Researcher: The target is a GIY-YIG nuclease family protein from Ramlibacter sp. WS9: MASVTPYWLYLLECEGGVYYAGIALDVEQRFFQHVFGLGAKFTRSRPPLRVLAAREYLSKGDALRAELRLKALPRSSKLGFFEVEAKTRLA

The starting nanobody, numbered sequentially along its chain, is: QVQLQESGGGLVQAGGSLRLSCKASGITVSSYEITWYRQAPGKERELVALINRKGRTGTVDSVKGRFTISRDNVQNTVYLEMNNLKPEDTAVYYCNAFNIYSGEDYWGQGTQVTVSS

Predicted complex (target, then binder):
Amino acid sequence: MASVTPYWLYLLECEGGVYYAGIALDVEQRFFQHVFGLGAKFTRSRPPLRVLAAREYLSKGDALRAELRLKALPRSSKLGFFEVEAKTRLA
Amino acid sequence: QVQLQESGGGLVQAGGSLRLSCKASGITVSSYEITWYRQAPGKERELVALINRKGRTGTVDSVKGRFTISRDNVQNTVYLEMNNLKPEDTAVYYCNAFNIYSGEDYWGQGTQVTVSS
Repeated sequence: MASVTPYWLYLLECEGGVYYAGIALDVEQRFFQHVFGLGAKFTRSRPPLRVLAAREYLSKGDALRAELRLKALPRSSKLGFFEVEAKTRLA
Repeated sequence: QVQLQESGGGLVQAGGSLRLSCKASGITVSSYEITWYRQAPGKERELVALINRKGRTGTVDSVKGRFTISRDNVQNTVYLEMNNLKPEDTAVYYCNAFNIYSGEDYWGQGTQVTVSS
């Protein structure tokens, strides 16, 4: 049975103004991993500076589909992706 | 009003030590990811060290073993202890308080660290 555990789509700013996108259960912990060399190959060669945006999805599948859409966007449109899609979780 | 006040910078000879402080008012530091950044003239700002809300700490490879970040919840202050300083550590150091989930993002004014050879 597919998990219904919420997942987050996130966007990082890395050195050189380059963006990196990923998904995680815990964005804060995943960012920590990227900064300290436990993340993806890309972020090891382009150290991350901060999280620019994050958005919660109801499931991993939803987050993965959103990640594909985000990665297909030009850089100039990636931040806007998070603003147009309203958060599905209320605080 | 939320304020982050950095202090403790100055001029020091190579091999020396400094302790930077980031004192917060208007927020509780343990509710934020606290990051020390630095920026040297003509260079991009770089992340140096961070402490997350759960208290996990880390430092980047270029300062590993020399810099330590810590948090004092009673004083509402985050520290960057810098040992065995090198000329390449010369920069303005900035404290940032960020909460990913609320979007709150606060910056200090910076404190200058100058390491002479």

Modeller: Every structure and binding effect here is a computed prediction, not a measurement.

Researcher: Tell me if E33->R/L50->G/R53->F compromises binding.

Modeller: Yes, predicted binding is severely compromised. Originally, E33 in CDR1 rests against target F31, while in CDR2, L50 meets target F32 and F36, and R53 forms a salt bridge with target E28. The variant has no reliable pose, and no single mutation can be blamed.

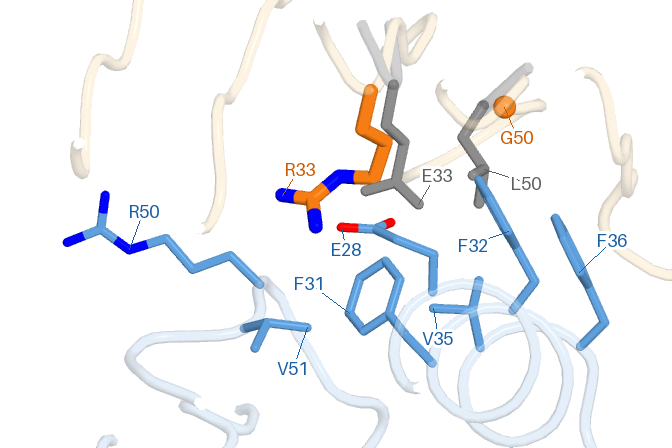
E33->R and L50->G near target E28, F31, F32 and F36, with old side chains gray, new ones orange and target residues blue. These views use one predicted model apiece and draw its polar contacts as dashes; the text goes by what most predictions agree on, which may be fewer bonds.

Researcher: In which direction does L50->Y push binding?

Modeller: Sharply downward, in the prediction. No dependable pose emerges; tyrosine may be too bulky for leucine's place against target F32 and F36.

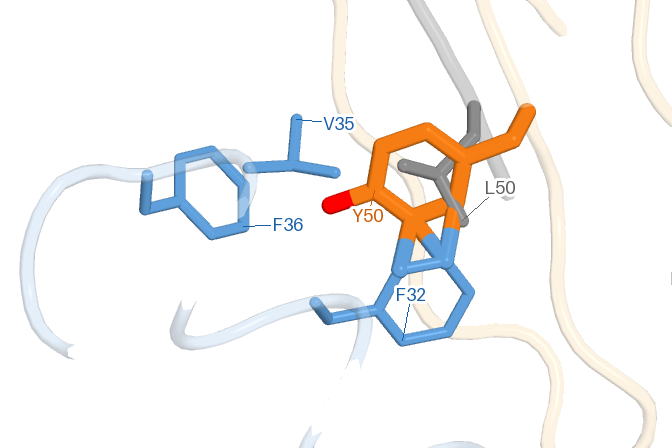
L50->Y beside target F32, V35 and F36.

Researcher: Is G58->N/I100->V predicted to strengthen or weaken binding?

Modeller: Predicted to weaken it greatly. Beforehand, G58 in CDR2 grazes target F32 and F36, and I100 in CDR3 contacts target V27, V51 and A54. The new pose is too uncertain to explain the loss.

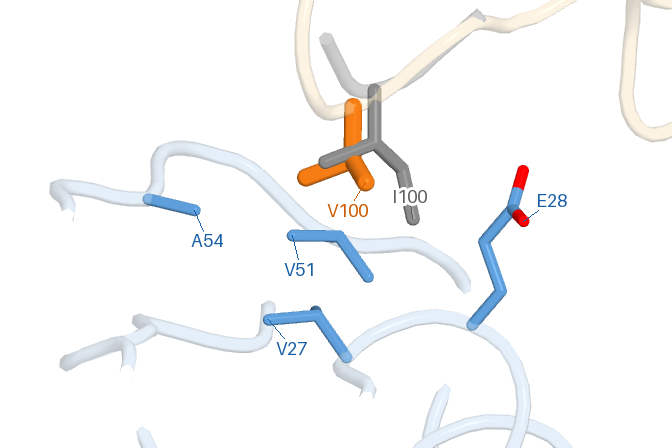
I100->V beside target V27, V51 and A54.

Researcher: Tell me if N52->I/T57->A in CDR2 compromises binding.

Modeller: It doesn't; predicted binding strengthens, and this becomes the working design. N52 only brushes target F32, whereas I52 lies against target E28 and Q29, plausibly covering more of that helix. Position 57 stays peripheral, and binder I100 loses target V27.

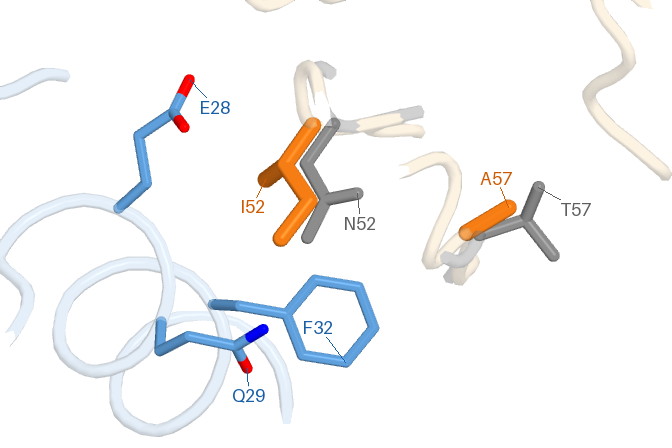
N52->I and T57->A near target E28, Q29 and F32.

Researcher: In which direction does I52->V/G58->A/T59->V push binding?

Modeller: Steeply downward, as modelled. Valine shortens the side chain meeting target E28 and Q29, while the other CDR2 mutations alter residues skimming target F36. Without a trustworthy pose, the cause stays open.

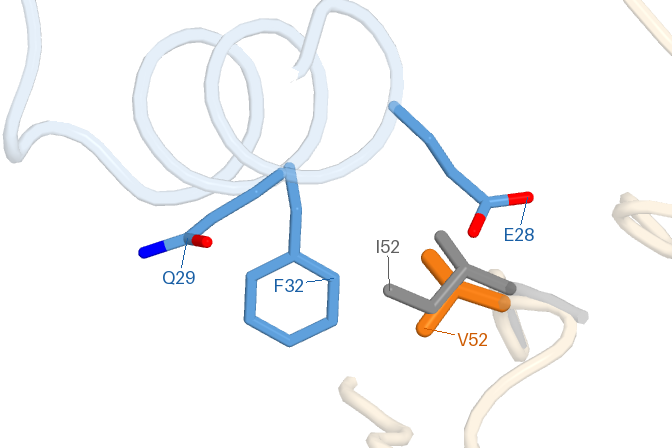
I52->V beside target E28, Q29 and F32.

Researcher: Is I100->V alone predicted to strengthen or weaken binding?

Modeller: Predicted to strengthen it, so it joins the working design. Valine keeps target V51 and trades target A53 and A54 for V27, suggesting a better fit in this hydrophobic patch. That casts suspicion on G58->N in the earlier pair, though the background differs.

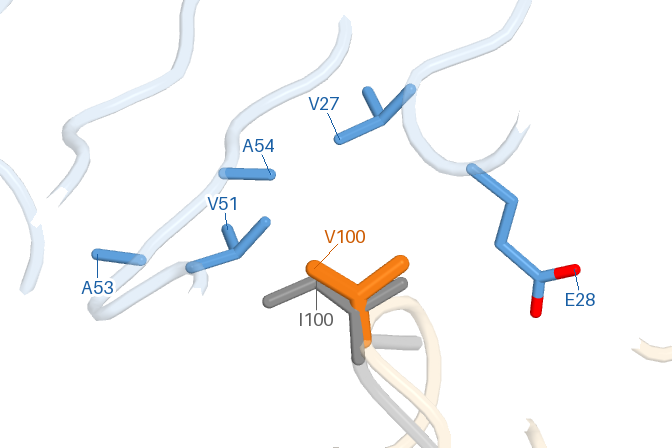
I100->V among target V27, V51, A53 and A54.

Researcher: Tell me if I52->H/R56->F in CDR2 compromises binding.

Modeller: Yes, predicted binding is compromised. In the working design, I52 reaches target E28, Q29 and F32; histidine keeps only E28. F56 retains target F32 but loses arginine's hydrogen bond to target Q29. Binder K54 also loses its salt bridge to target D26.

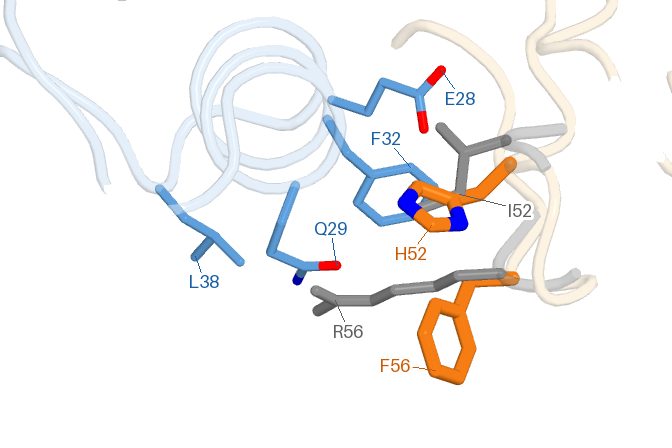
I52->H and R56->F near target E28, Q29 and F32.

Researcher: In which direction does L50->M/G58->K push binding?

Modeller: Far downward, by prediction. M50 adds target V35, and K58 settles against target F32 and F36, but framework L47 loses target F31. The longer side chains may crowd this helix face despite touching more of it.

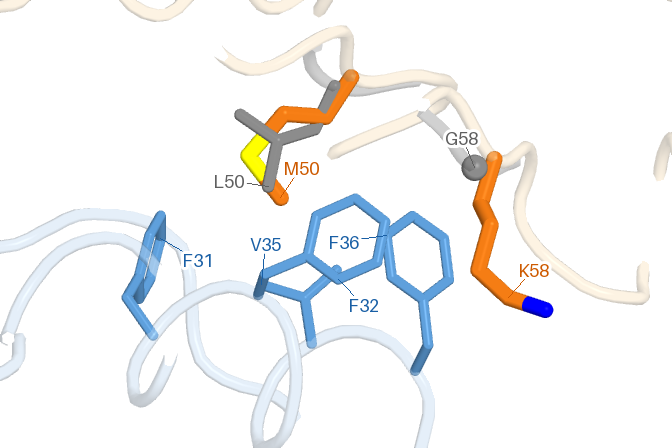
L50->M and G58->K near target F31, F32, V35 and F36.

Researcher: Is V100->L predicted to strengthen or weaken binding?

Modeller: Predicted to weaken it. Leucine exchanges target V51 for A54, and neighbouring binder Y101 loses both its packing and its backbone hydrogen bond with target V27. The larger residue probably displaces CDR3.

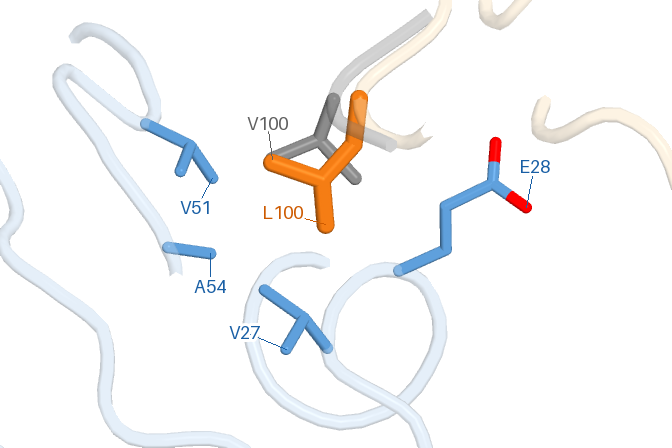
V100->L beside target V27, V51 and A54.

Researcher: Tell me if I52->D/G58->N/E104->D compromises binding.

Modeller: Yes, modelled binding suffers badly. D52 gives up isoleucine's packing and may be repelled by acidic target E28. N58 leans on target F32 and F36, while position 104 in CDR3 makes no lasting contact either way. Binder R53 and R56 also lose hydrogen bonds.

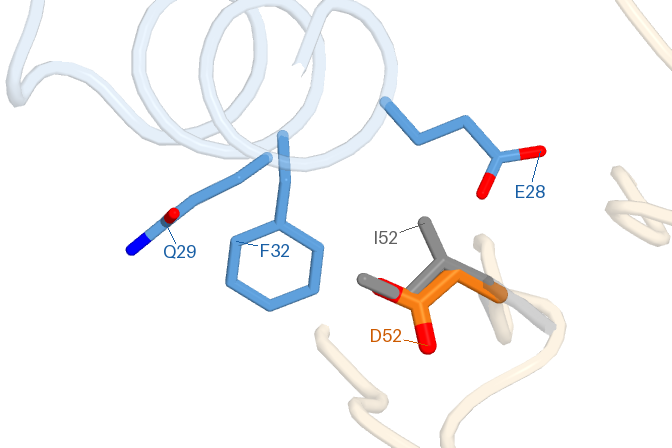
I52->D beside target E28, Q29 and F32.

Researcher: In which direction does A57->T push binding?

Modeller: Downward, in the prediction. Both residues merely graze target F32, so the contacts don't explain it. This reversal does show that alanine contributes to the working design's predicted binding.

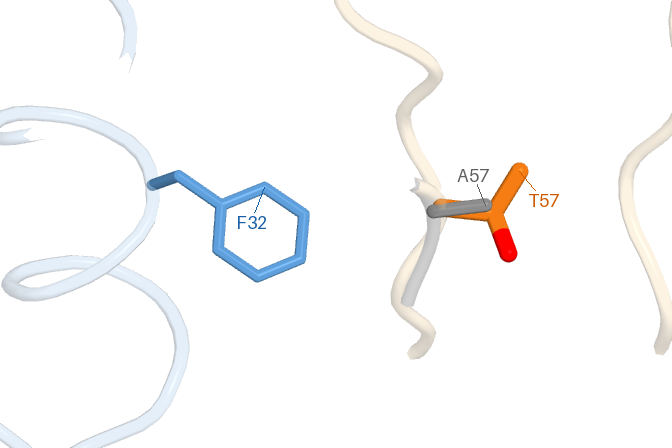
A57->T beside target F32.

Researcher: Is I52->V/G58->D/T59->V predicted to strengthen or weaken binding?

Modeller: Predicted to weaken it substantially. V52 keeps target E28 but loses Q29 and F32, D58 finds no stable partner, and V59 stays marginal. Binder K54's salt bridge and Y101's packing against target V27 disappear too, suggesting a wider shift.

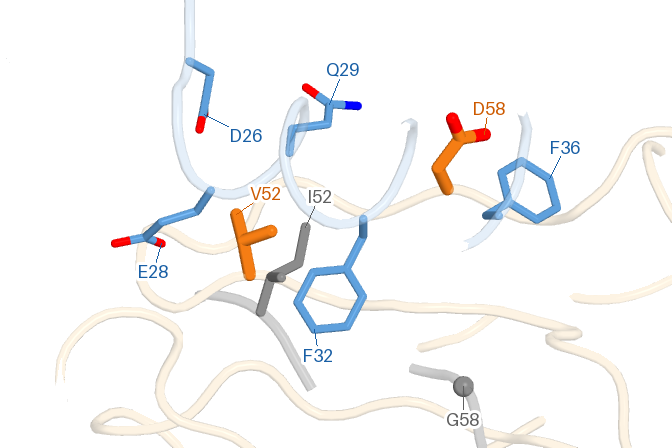
I52->V and G58->D near target E28, Q29, F32 and F36.

Researcher: Tell me if I52->D/Y101->W compromises binding.

Modeller: Yes, predicted binding falls sharply. D52 again withdraws from the helix. In CDR3, W101 keeps target W8 and V27 and adds A54, but hydrogen-bonds to target E28 instead of the V27 backbone. Tryptophan's own effect can't be separated out.

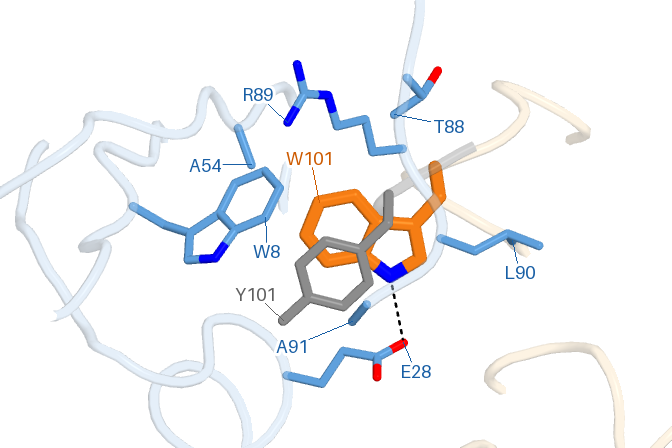
Y101->W near target W8, E28 and A54.

Researcher: In which direction does L50->N push binding?

Modeller: Downward, as computed. Leucine touches target F31, F32 and F36, whereas asparagine keeps only F36. A polar amide is probably a poor partner for those aromatic rings.

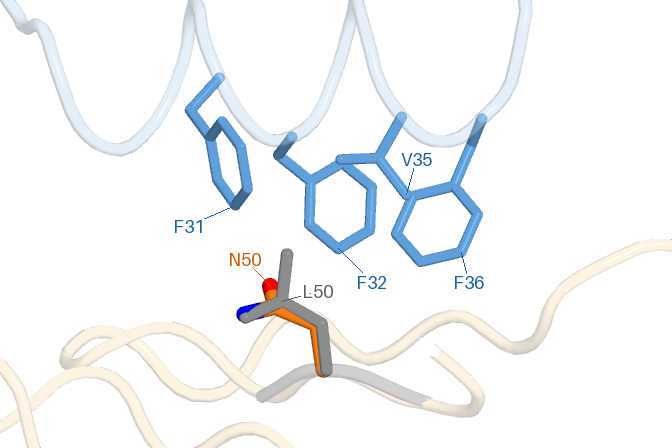
L50->N beside target F31, F32 and F36.

Researcher: Is R53->Y predicted to strengthen or weaken binding?

Modeller: Predicted to weaken it greatly. Tyrosine preserves the packing and backbone hydrogen bond with target E28 but cannot form the salt bridge, which points to arginine's charge as the important feature.

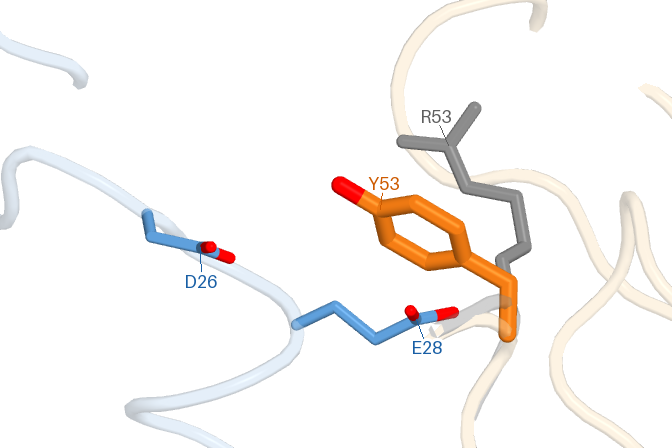
R53->Y near target D26 and E28.

Researcher: Tell me if K54->A/G58->N/E104->L compromises binding.

Modeller: Yes, binding is expected to weaken. A54 in CDR2 forfeits the salt bridge to target D26, N58 presses against target F32 and F36, and L104 has no steady contact. The lost charge pair is a plausible cause, but it isn't isolated.

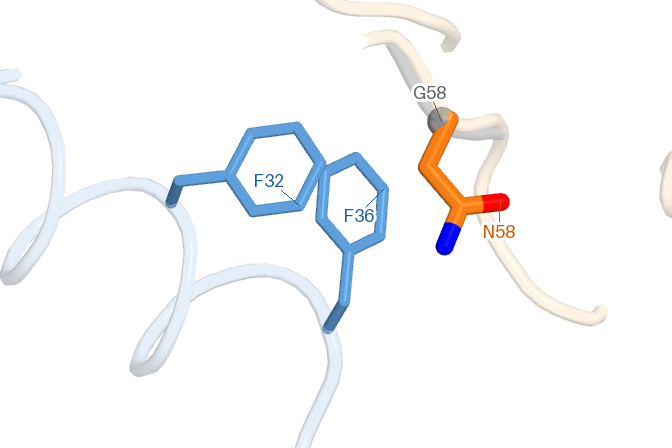
G58->N beside target F32 and F36.

Researcher: In which direction does S30->R/E33->M/R56->T push binding?

Modeller: Upward, in the prediction, and all three enter the working design. M33 keeps target F31 and now lies against target E28, plausibly relieving repulsion between two glutamates. R30 in CDR1, like serine, makes no lasting contact; T56 keeps target F32 but loses the hydrogen bond to target Q29. The credit belongs to the set.

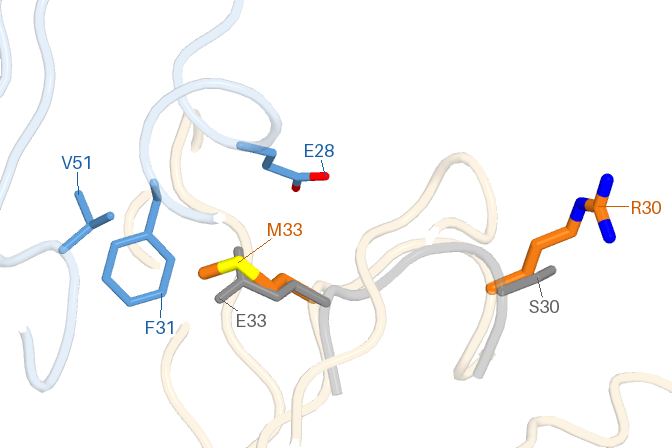
E33->M and S30->R with target E28, F31 and V51.

Researcher: Is L50->F/K54->D/D105->G predicted to strengthen or weaken binding?

Modeller: Predicted to weaken it severely. D54 replaces the salt bridge to target D26 with a hydrogen bond to target Q29, and G105 in CDR3 loses the bridge to target R50. F50 adds target V35, but binder M33 and I52 each lose some packing.

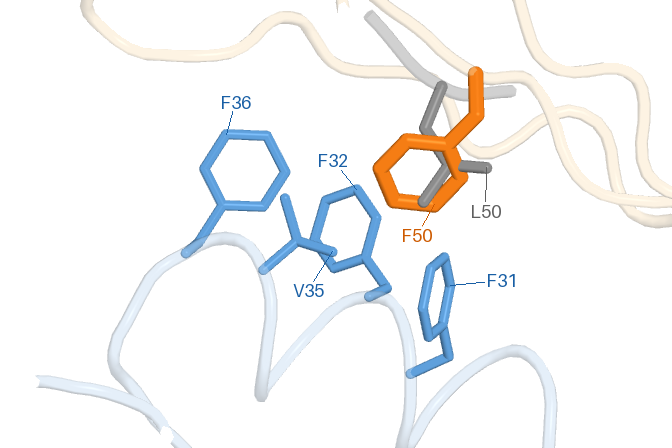
L50->F beside target F31, F32, V35 and F36.

Researcher: Tell me if A57->V/T59->K/V100->F compromises binding.

Modeller: Yes, modelled binding drops steeply. V57 and K59 remain peripheral, while F100 loses target V51. Binder Y101 lets go of target V27, and binder K54 of target D26. As with leucine, bulk at position 100 may disturb the loop.

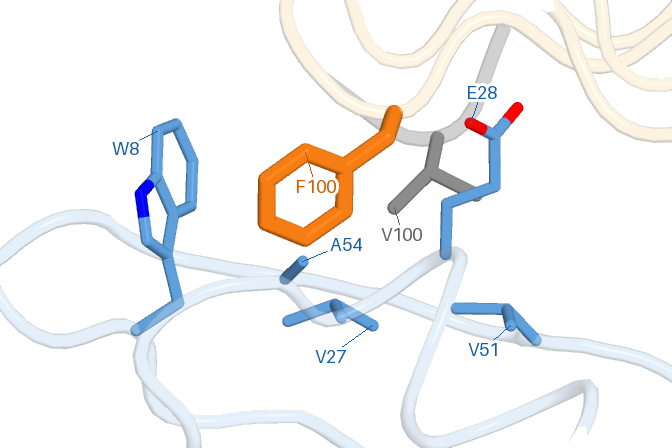
V100->F near target W8, V27 and V51.

Researcher: Which design is best overall?

Modeller: The one carrying S30->R/E33->M/N52->I/R56->T/T57->A/I100->V, with a confidently modelled interface and far better predicted binding than the start: QVQLQESGGGLVQAGGSLRLSCKASGITVRSYMITWYRQAPGKERELVALIIRKGTAGTVDSVKGRFTISRDNVQNTVYLEMNNLKPEDTAVYYCNAFNVYSGEDYWGQGTQVTVSS

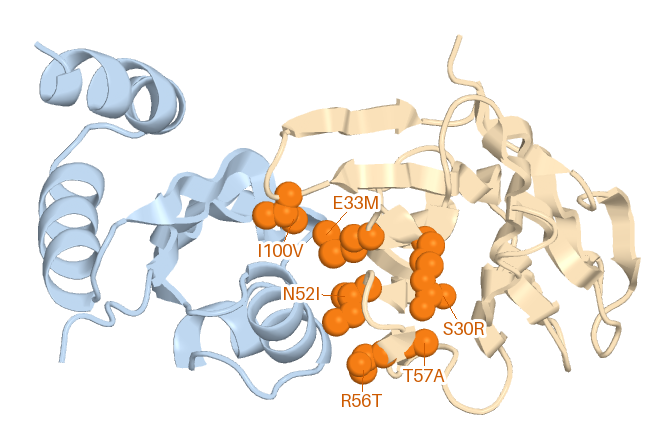
The final complex, with the target pale blue, the binder pale orange and mutated side chains as orange spheres.

Researcher: What does this target want from a binder?

Modeller: The predictions favor moderately sized hydrophobic side chains against the target helix bearing F31, F32, V35 and F36, supplied by binder M33, L47, L50 and I52. Around them, they favor complementary charges: binder R53 with target E28 most clearly, then binder K54 with target D26 and binder D105 with target R50.

In CDR3, they favor a compact valine at 100 against target V27 and V51, flanked by aromatic F98 on target V51 and Y101 on target W8 and V27. Framework Y37 and E44 hydrogen-bond to the target backbone at L49 and G16, though no variant tests them. Alanine is preferred to threonine at binder position 57, for unclear reasons.

On the binder, the predictions argue against tyrosine or asparagine at 50, larger residues at 100, and losing the charge at 53. They also discourage acidic residues near target E28 and replacing binder G58, although that evidence comes only from combined mutations.